Reading substitutions in a minibinder against a MoaD family protein

A lone tryptophan sits on a strand in the binding site of the target, a MoaD family protein from Thermotogaceae. The site also takes in nonpolar strand residues, several charged side chains and a tail ending in two glycines. All structures and outcomes here are computed predictions, untested by experiment.

Target sequence: MKIRFGNMVDNLVGIKEIEVCGRSLDEIFKNLSSSLKKNVNLLIDEKRESVYLVVENDGKFLKNWVIALHNGVNLLDIDRDALQDGELVIFVPVSGG

Starting binder, 91 residues: SPKEIRIYKIKQKGKWYAIILLYDEEYDIFPAFMFEIPEKHADKIVELLRKFAAENKDKLMKLQRDPKNTEIIKNILNEKVQILKKLVEAQ

Backbone model:
Amino acid sequence: MKIRFGNMVDNLVGIKEIEVCGRSLDEIFKNLSSSLKKNVNLLIDEKRESVYLVVENDGKFLKNWVIALHNGVNLLDIDRDALQDGELVIFVPVSGG
Amino acid sequence: SPKEIRIYKIKQKGKWYAIILLYDEEYDIFPAFMFEIPEKHADKIVELLRKFAAENKDKLMKLQRDPKNTEIIKNILNEKVQILKKLVEAQ
Repeated sequence: MKIRFGNMVDNLVGIKEIEVCGRSLDEIFKNLSSSLKKNVNLLIDEKRESVYLVVENDGKFLKNWVIALHNGVNLLDIDRDALQDGELVIFVPVSGG
Repeated sequence: SPKEIRIYKIKQKGKWYAIILLYDEEYDIFPAFMFEIPEKHADKIVELLRKFAAENKDKLMKLQRDPKNTEIIKNILNEKVQILKKLVEAQ
């Protein structure tokens, strides 16, 4: 899985792009966290239809509402336990009118 | 492709949005803009936004080279989204 971080998320994570093995979100983010030596996770709130990126730094958690797209499809709309390889894009959107 | 404009329709928090991503591999910045759109005409709005983006690709890509232009780009895109929302509602 190629992961890209945009719109200030790259500053929180400390990297813009990384390739990580995994067939589920849990596996991908465990491997990502191991590579970064930093706890990075997604929190998915199915009821509120929301995704949050959680980054641990120095014992503090930074939680940000994000948009996450897997191969151009909203991460909320796919089978996250059997992810196909490809691209995962995670960003904080700039909202307009 | 080193430069492209990606446009997605998503549902999040019970609302529908157009997401406009200005991808530029040469620059490591990917401004992503989000505009609420009605569910009923969302596919048509996104189709028309893709046509607008294709017609204005060079302009938008030049503007994003300077991060001070993010608000200008947002205003251009927002204005077009609002026009398209009115256009599809009139049909």

Each round alters the parent sequence, meaning the best design so far. Substituted residues always belong to the binder, and the partners they touch to the target.

Round 1 changes tyrosine 8 to lysine and methionine 34 to glutamine. Tyr8, on strand 1, rests against Leu69 and Gly72; Met34, on strand 3, contacts Trp65 and Pro93 and pairs its backbone with the target's tail. Predicted binding goes down. The variant cannot be placed reliably, so lost nonpolar packing is only a possible cause.

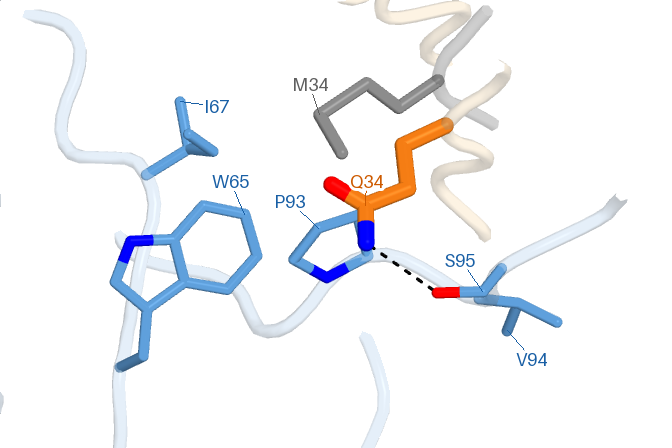
Methionine 34 to glutamine near target Trp65 and Pro93, with the old side chain gray, the new one orange and target residues blue. In every panel, a dashed line is a polar contact in that particular model; the text follows the consensus of the predictions, so the two can differ.

Round 2 changes glutamine 12 to valine and phenylalanine 30 to aspartate. Gln12, on strand 1, touches Trp65 and hydrogen-bonds to the Val66 backbone; Phe30, in a loop, lies against Arg4. The model suggests little effect on binding, so the parent sequence stays. Val12 loses the hydrogen bond, while Asp30 gains a backbone bond to Asn7 and a salt bridge to Lys16 but approaches Asp10. Gains and losses may cancel.

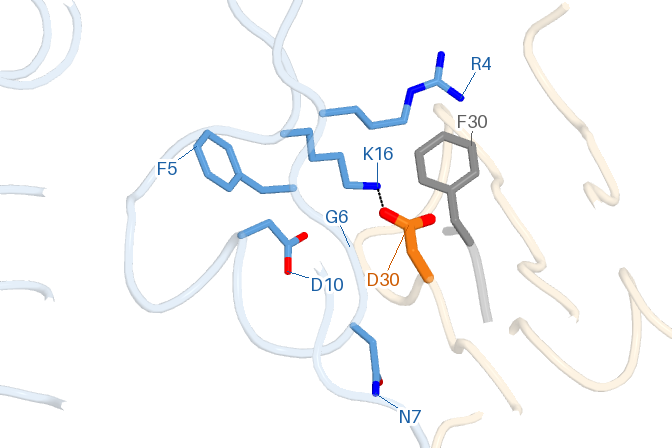
Phenylalanine 30 to aspartate, with target Arg4, Asn7, Asp10 and Lys16.

Round 3 changes lysine 13 to glycine. This loop lysine leans on Trp65 and shares a backbone hydrogen bond with Glu49. The substitution seems to help predicted binding greatly and is kept. Gly13 retains the bond, and binder Gln12 and Thr70 now reach target Leu76 and Val94, respectively. Glycine's backbone freedom may let the loop settle more comfortably.

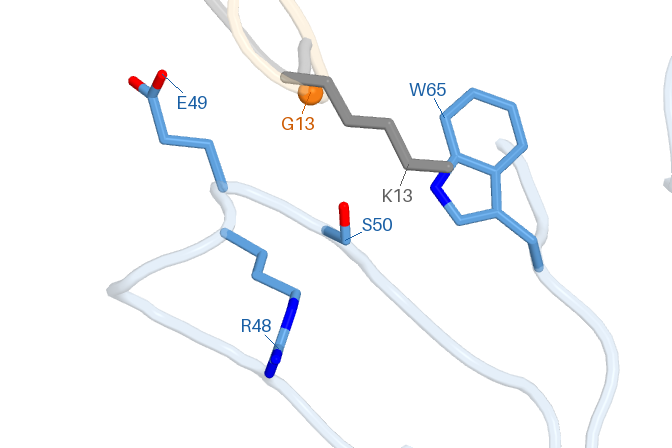
Lysine 13 to glycine, with target Glu49 and Trp65.

Round 4 changes glutamine 12 to tyrosine and aspartate 28 to phenylalanine. Gln12 contacts Trp65, Val66 and Leu76, while loop residue Asp28 grazes Lys16. The variant is predicted to associate far less readily than the parent sequence. No dependable arrangement of the complex emerges, so contacts cannot explain the loss.

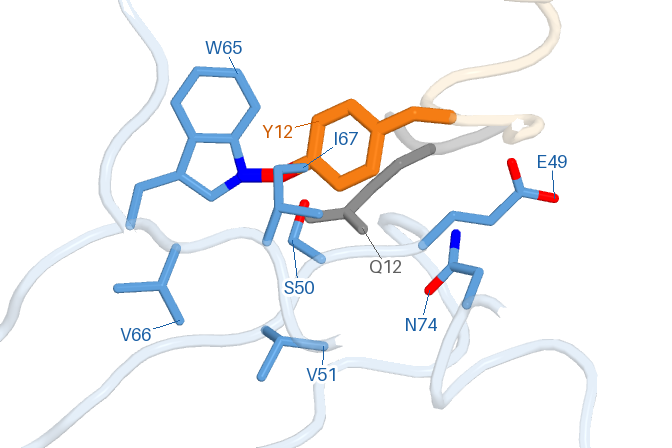
Glutamine 12 to tyrosine, with target Trp65, Val66 and Asn74.

Round 5 changes glutamate 25 to lysine and phenylalanine 30 to leucine. Of these loop residues, Glu25 has no lasting partner and Phe30 touches Arg4. The binder's modelled hold is stronger, and both substitutions carry forward. Leu30 contacts Arg4 and Gly6, Lys25 remains free, and binder Asp28 gains a hydrogen bond to target Lys16. Leucine may fit better, though the charge reversal could also contribute.

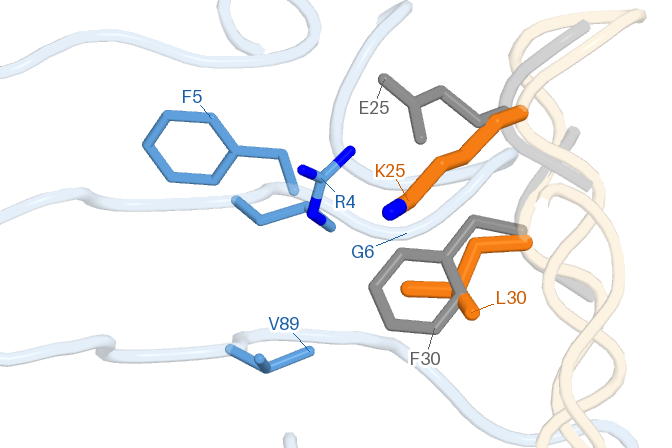
Phenylalanine 30 to leucine and glutamate 25 to lysine, with target Arg4, Gly6 and Val89.

Round 6 changes phenylalanine 33 to arginine on strand 3, where the ring lies against Val94. Predicted binding falls steeply. Arg33 only brushes Val94, which also loses its backbone bond with binder Ala32 and its contact with binder Thr70. A charged side chain probably suits this nonpolar spot poorly and loosens the tail.

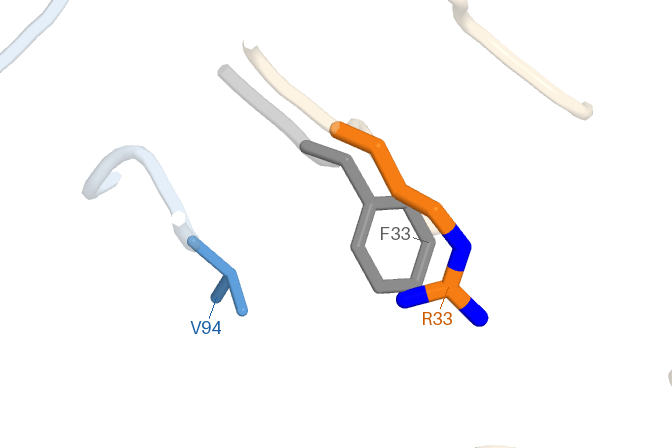
Phenylalanine 33 to arginine, with target Val94.

Round 7 changes tyrosine 23 to aspartate and alanine 32 to glycine. Tyr23, on strand 2, touches Arg4; Ala32, on strand 3, touches Phe91 and pairs with the Val94 backbone. According to the model, the pair likely enhances binding, and both join the parent sequence. Asp23 forms a salt bridge with Arg4, although binder Arg6 and Lys25 now sit near that positive charge. Gly32 keeps the pairing and adds a backbone bond to Asn7. Either new interaction could account for the gain.

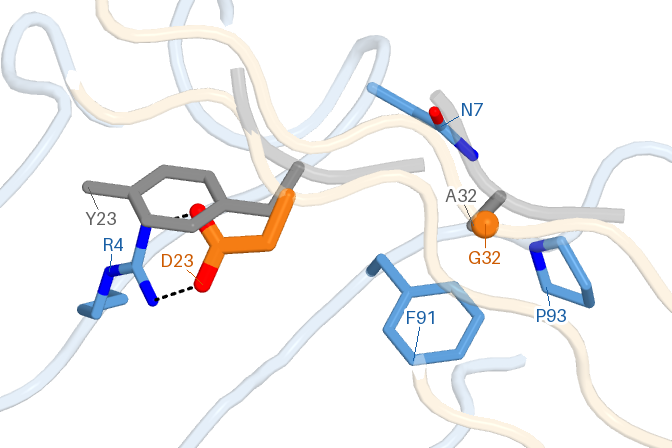
Alanine 32 to glycine and tyrosine 23 to aspartate, with target Arg4, Asn7 and Phe91.

Round 8 changes aspartate 23 to alanine and lysine 74 to histidine. Asp23 bridges to Arg4, and Lys74, on helix 2, lines Val94, Ser95 and Gly96. The pair seems to hurt predicted binding. Ala23 gives up the salt bridge. His74 hydrogen-bonds to Gly96, but binder Met34 and Phe35 lose their contacts with that glycine, so either substitution may be responsible.

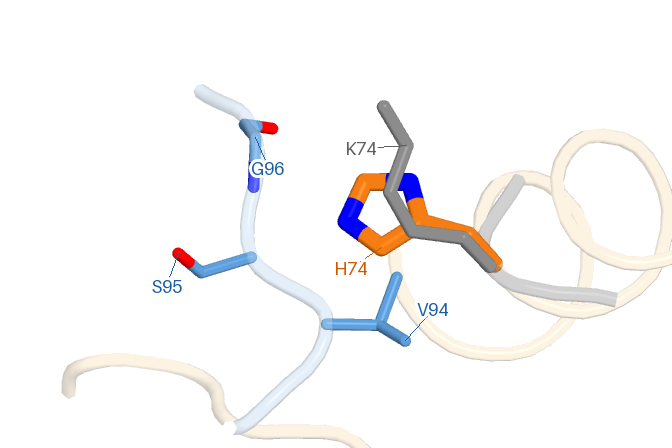
Lysine 74 to histidine, with target Val94, Ser95 and Gly96.

Round 9 changes methionine 34 to tryptophan and lysine 74 to tryptophan. Both original residues line the target's tail, and Met34 also touches Trp65 and Ile67. The variant is expected to associate much less readily. Trp34 bonds to Ser95 but loses backbone pairing with Val94 and Gly96, while Trp74 misses Val94. Two bulky rings plausibly displace the tail.

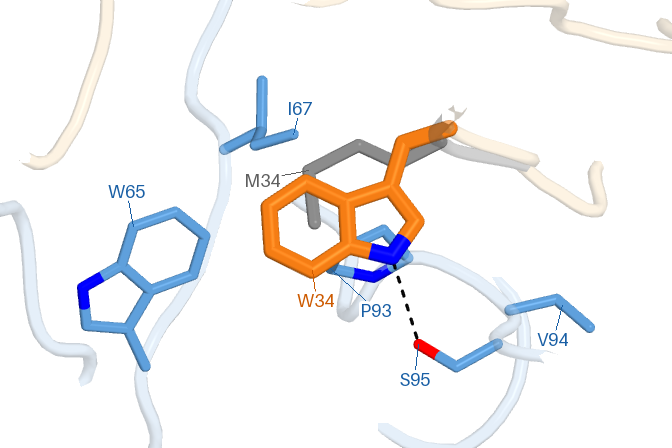
Methionine 34 to tryptophan, with target Trp65, Pro93 and Ser95.

Round 10 changes glycine 32 to valine and threonine 70 to aspartate. Gly32 bonds through its backbone to Asn7 and Val94; Thr70, on helix 2, touches Val94. The computed hold on the target is far weaker. Val32 presses against Asn7 and Phe91, and neither new residue engages Val94. Crowding by a branched side chain, or charge beside a nonpolar partner, could explain this.

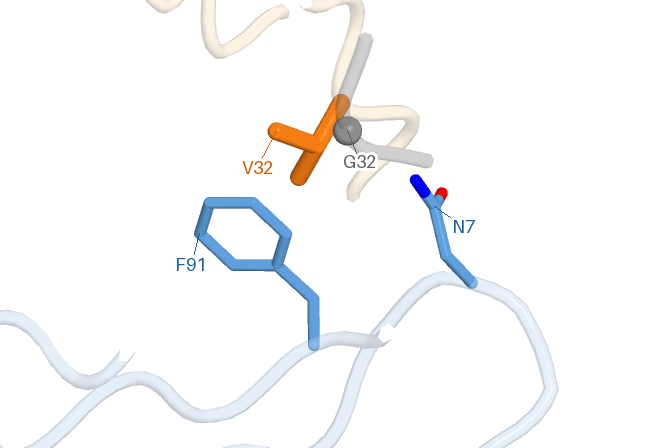
Glycine 32 to valine, with target Asn7 and Phe91.

Round 11 changes arginine 65 to glutamine on helix 1, where the arginine has no persistent target partner. Predicted binding stays about level, and the substitution is not kept. Gln65 also finds no partner, which probably explains the indifference. Binder Asn78 loses its bond to target Gly97 without evident cost.

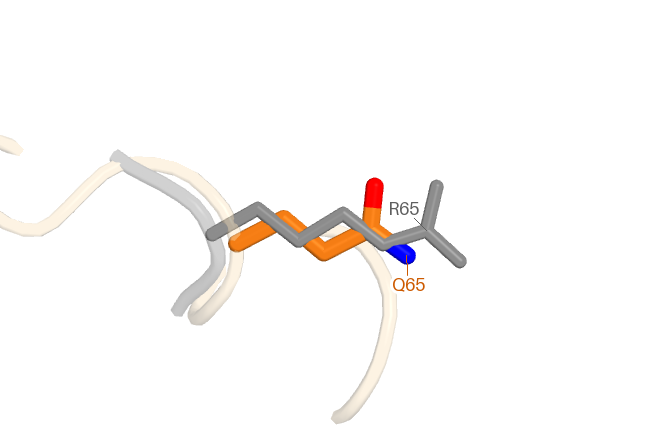
Arginine 65 to glutamine, with no target residue near enough to draw.

Round 12 changes asparagine 78 to histidine on helix 2, where the amide hydrogen-bonds to the Gly97 backbone. By the model's account, binding is likely little affected, and the parent sequence stands. His78 simply rests against Gly97, suggesting that the hydrogen bond adds little.

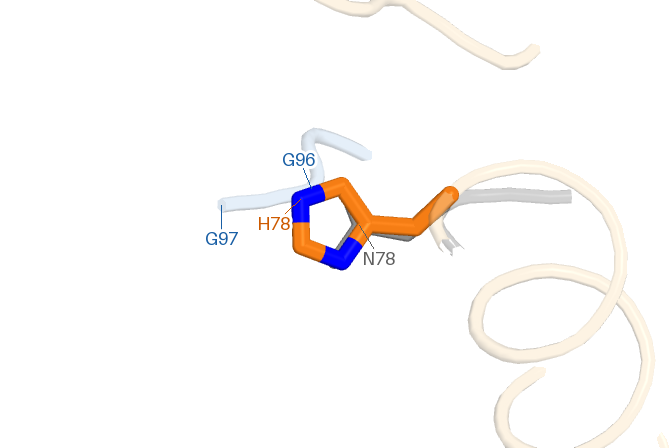
Asparagine 78 to histidine, with target Gly96 and Gly97.

Round 13 changes glutamine 12 to isoleucine and methionine 34 to phenylalanine, replacing two residues that touch Trp65. Predicted binding appears to suffer badly. Phe34 preserves the tail pairing but loses Ile67. Ile12 trades its former partners for Ile67, and binder Lys11 loses its backbone bond to target Asn74. Strand 1 may shift, but valine was tolerated at position 12 in round 2, so the ring at 34 may share the blame.

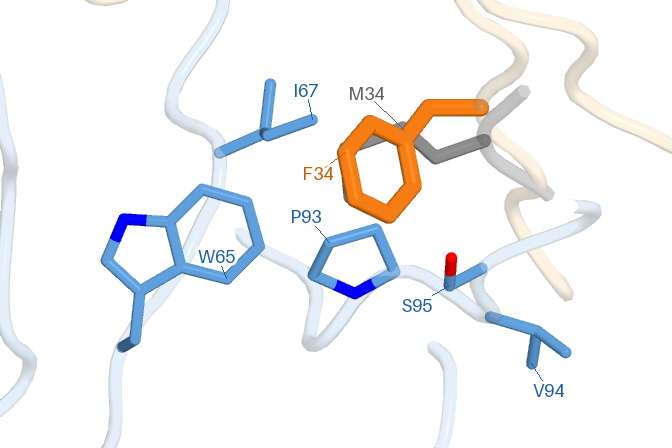
Methionine 34 to phenylalanine, with target Trp65, Ile67 and Pro93.

Round 14 changes lysine 11 to glutamate and leucine 30 to tyrosine. Lys11, on strand 1, makes a backbone bond to Asn74; Leu30 touches Arg4 and Val89. The modelled variant associates less readily. Glu11 keeps its bond but lies near Glu49, while Tyr30 merely skims Asn7. Charge repulsion and lost packing are both plausible causes.

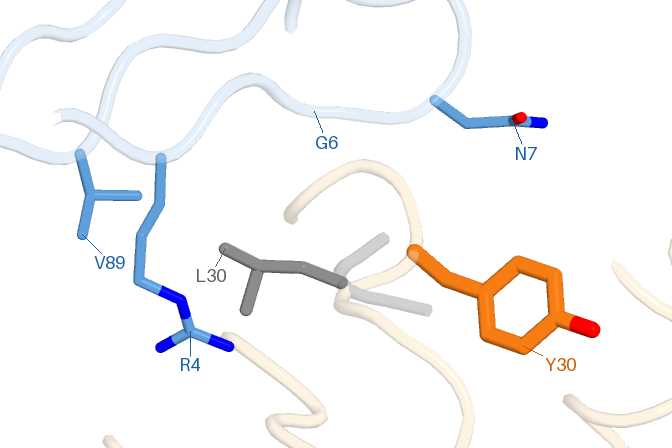
Leucine 30 to tyrosine, with target Arg4, Asn7 and Val89.

Round 15 changes tyrosine 8 to serine and glutamine 12 to phenylalanine. Tyr8 covers Leu69 and Gly72, while Gln12 meets Trp65, Val66 and Leu76. The binder's predicted hold is much weaker. Ser8 hardly reaches its partners, and Phe12 contacts Glu49 and Trp65 without bonding to Val66. Neighboring backbone bonds also break or rearrange, suggesting a poorly seated strand 1.

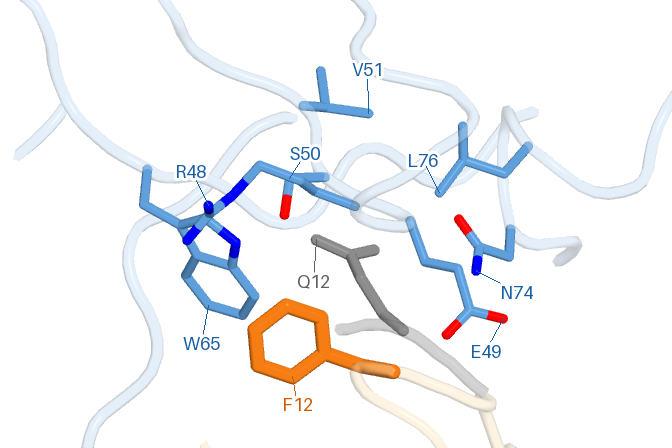
Glutamine 12 to phenylalanine, with target Glu49, Trp65 and Leu76.

Round 16 changes asparagine 78 to serine, again replacing the amide that bonds to Gly97. Expected binding stays roughly where it was, so Asn78 remains. Ser78 makes only glancing contact with Gly96, further evidence that the bond is dispensable.

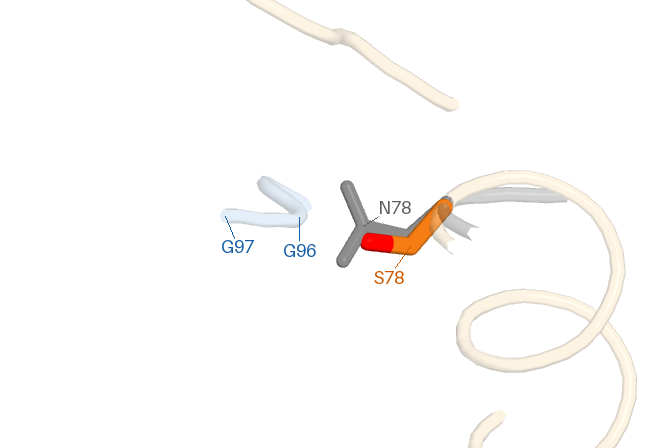
Asparagine 78 to serine, with target Gly96 and Gly97.

The best design overall is the round 7 variant, predicted to bind far better than the start. It combines lysine 13 to glycine, tyrosine 23 to aspartate, glutamate 25 to lysine, phenylalanine 30 to leucine and alanine 32 to glycine.

Final sequence: SPKEIRIYKIKQGGKWYAIILLDDKEYDILPGFMFEIPEKHADKIVELLRKFAAENKDKLMKLQRDPKNTEIIKNILNEKVQILKKLVEAQ

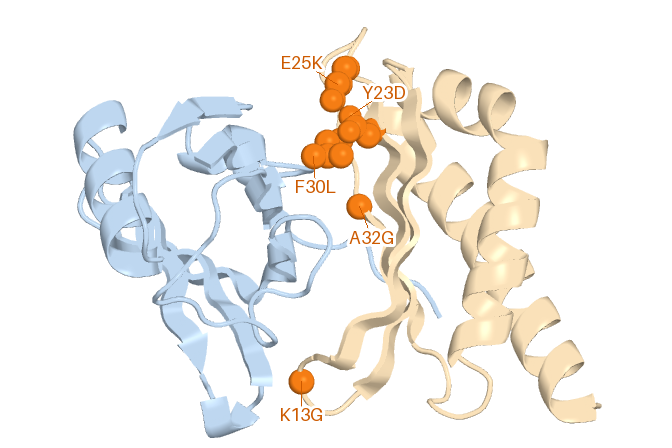
The final complex, with the target pale blue, the binder pale orange and side chains that differ from the start as orange spheres.

The predictions favor a binder whose strand 3 pairs with the target's tail at Val94 and Gly96, using a tiny residue at 32, a nonpolar one such as phenylalanine at 33 and a flexible methionine at 34. They favor glycine at binder position 13, an acid at 23 facing target Arg4 and leucine at 30. On strand 1, they support keeping tyrosine at 8 and glutamine at 12. Only the preferences at 13 and 33 rest on single substitutions; the others are inferred from pairs.

Binder positions 65 and 78 appear tolerant. The predictions argue against arginine at 33 and, less certainly, against rings at 12 or 34, branching at 32 and acids at 11 or 70.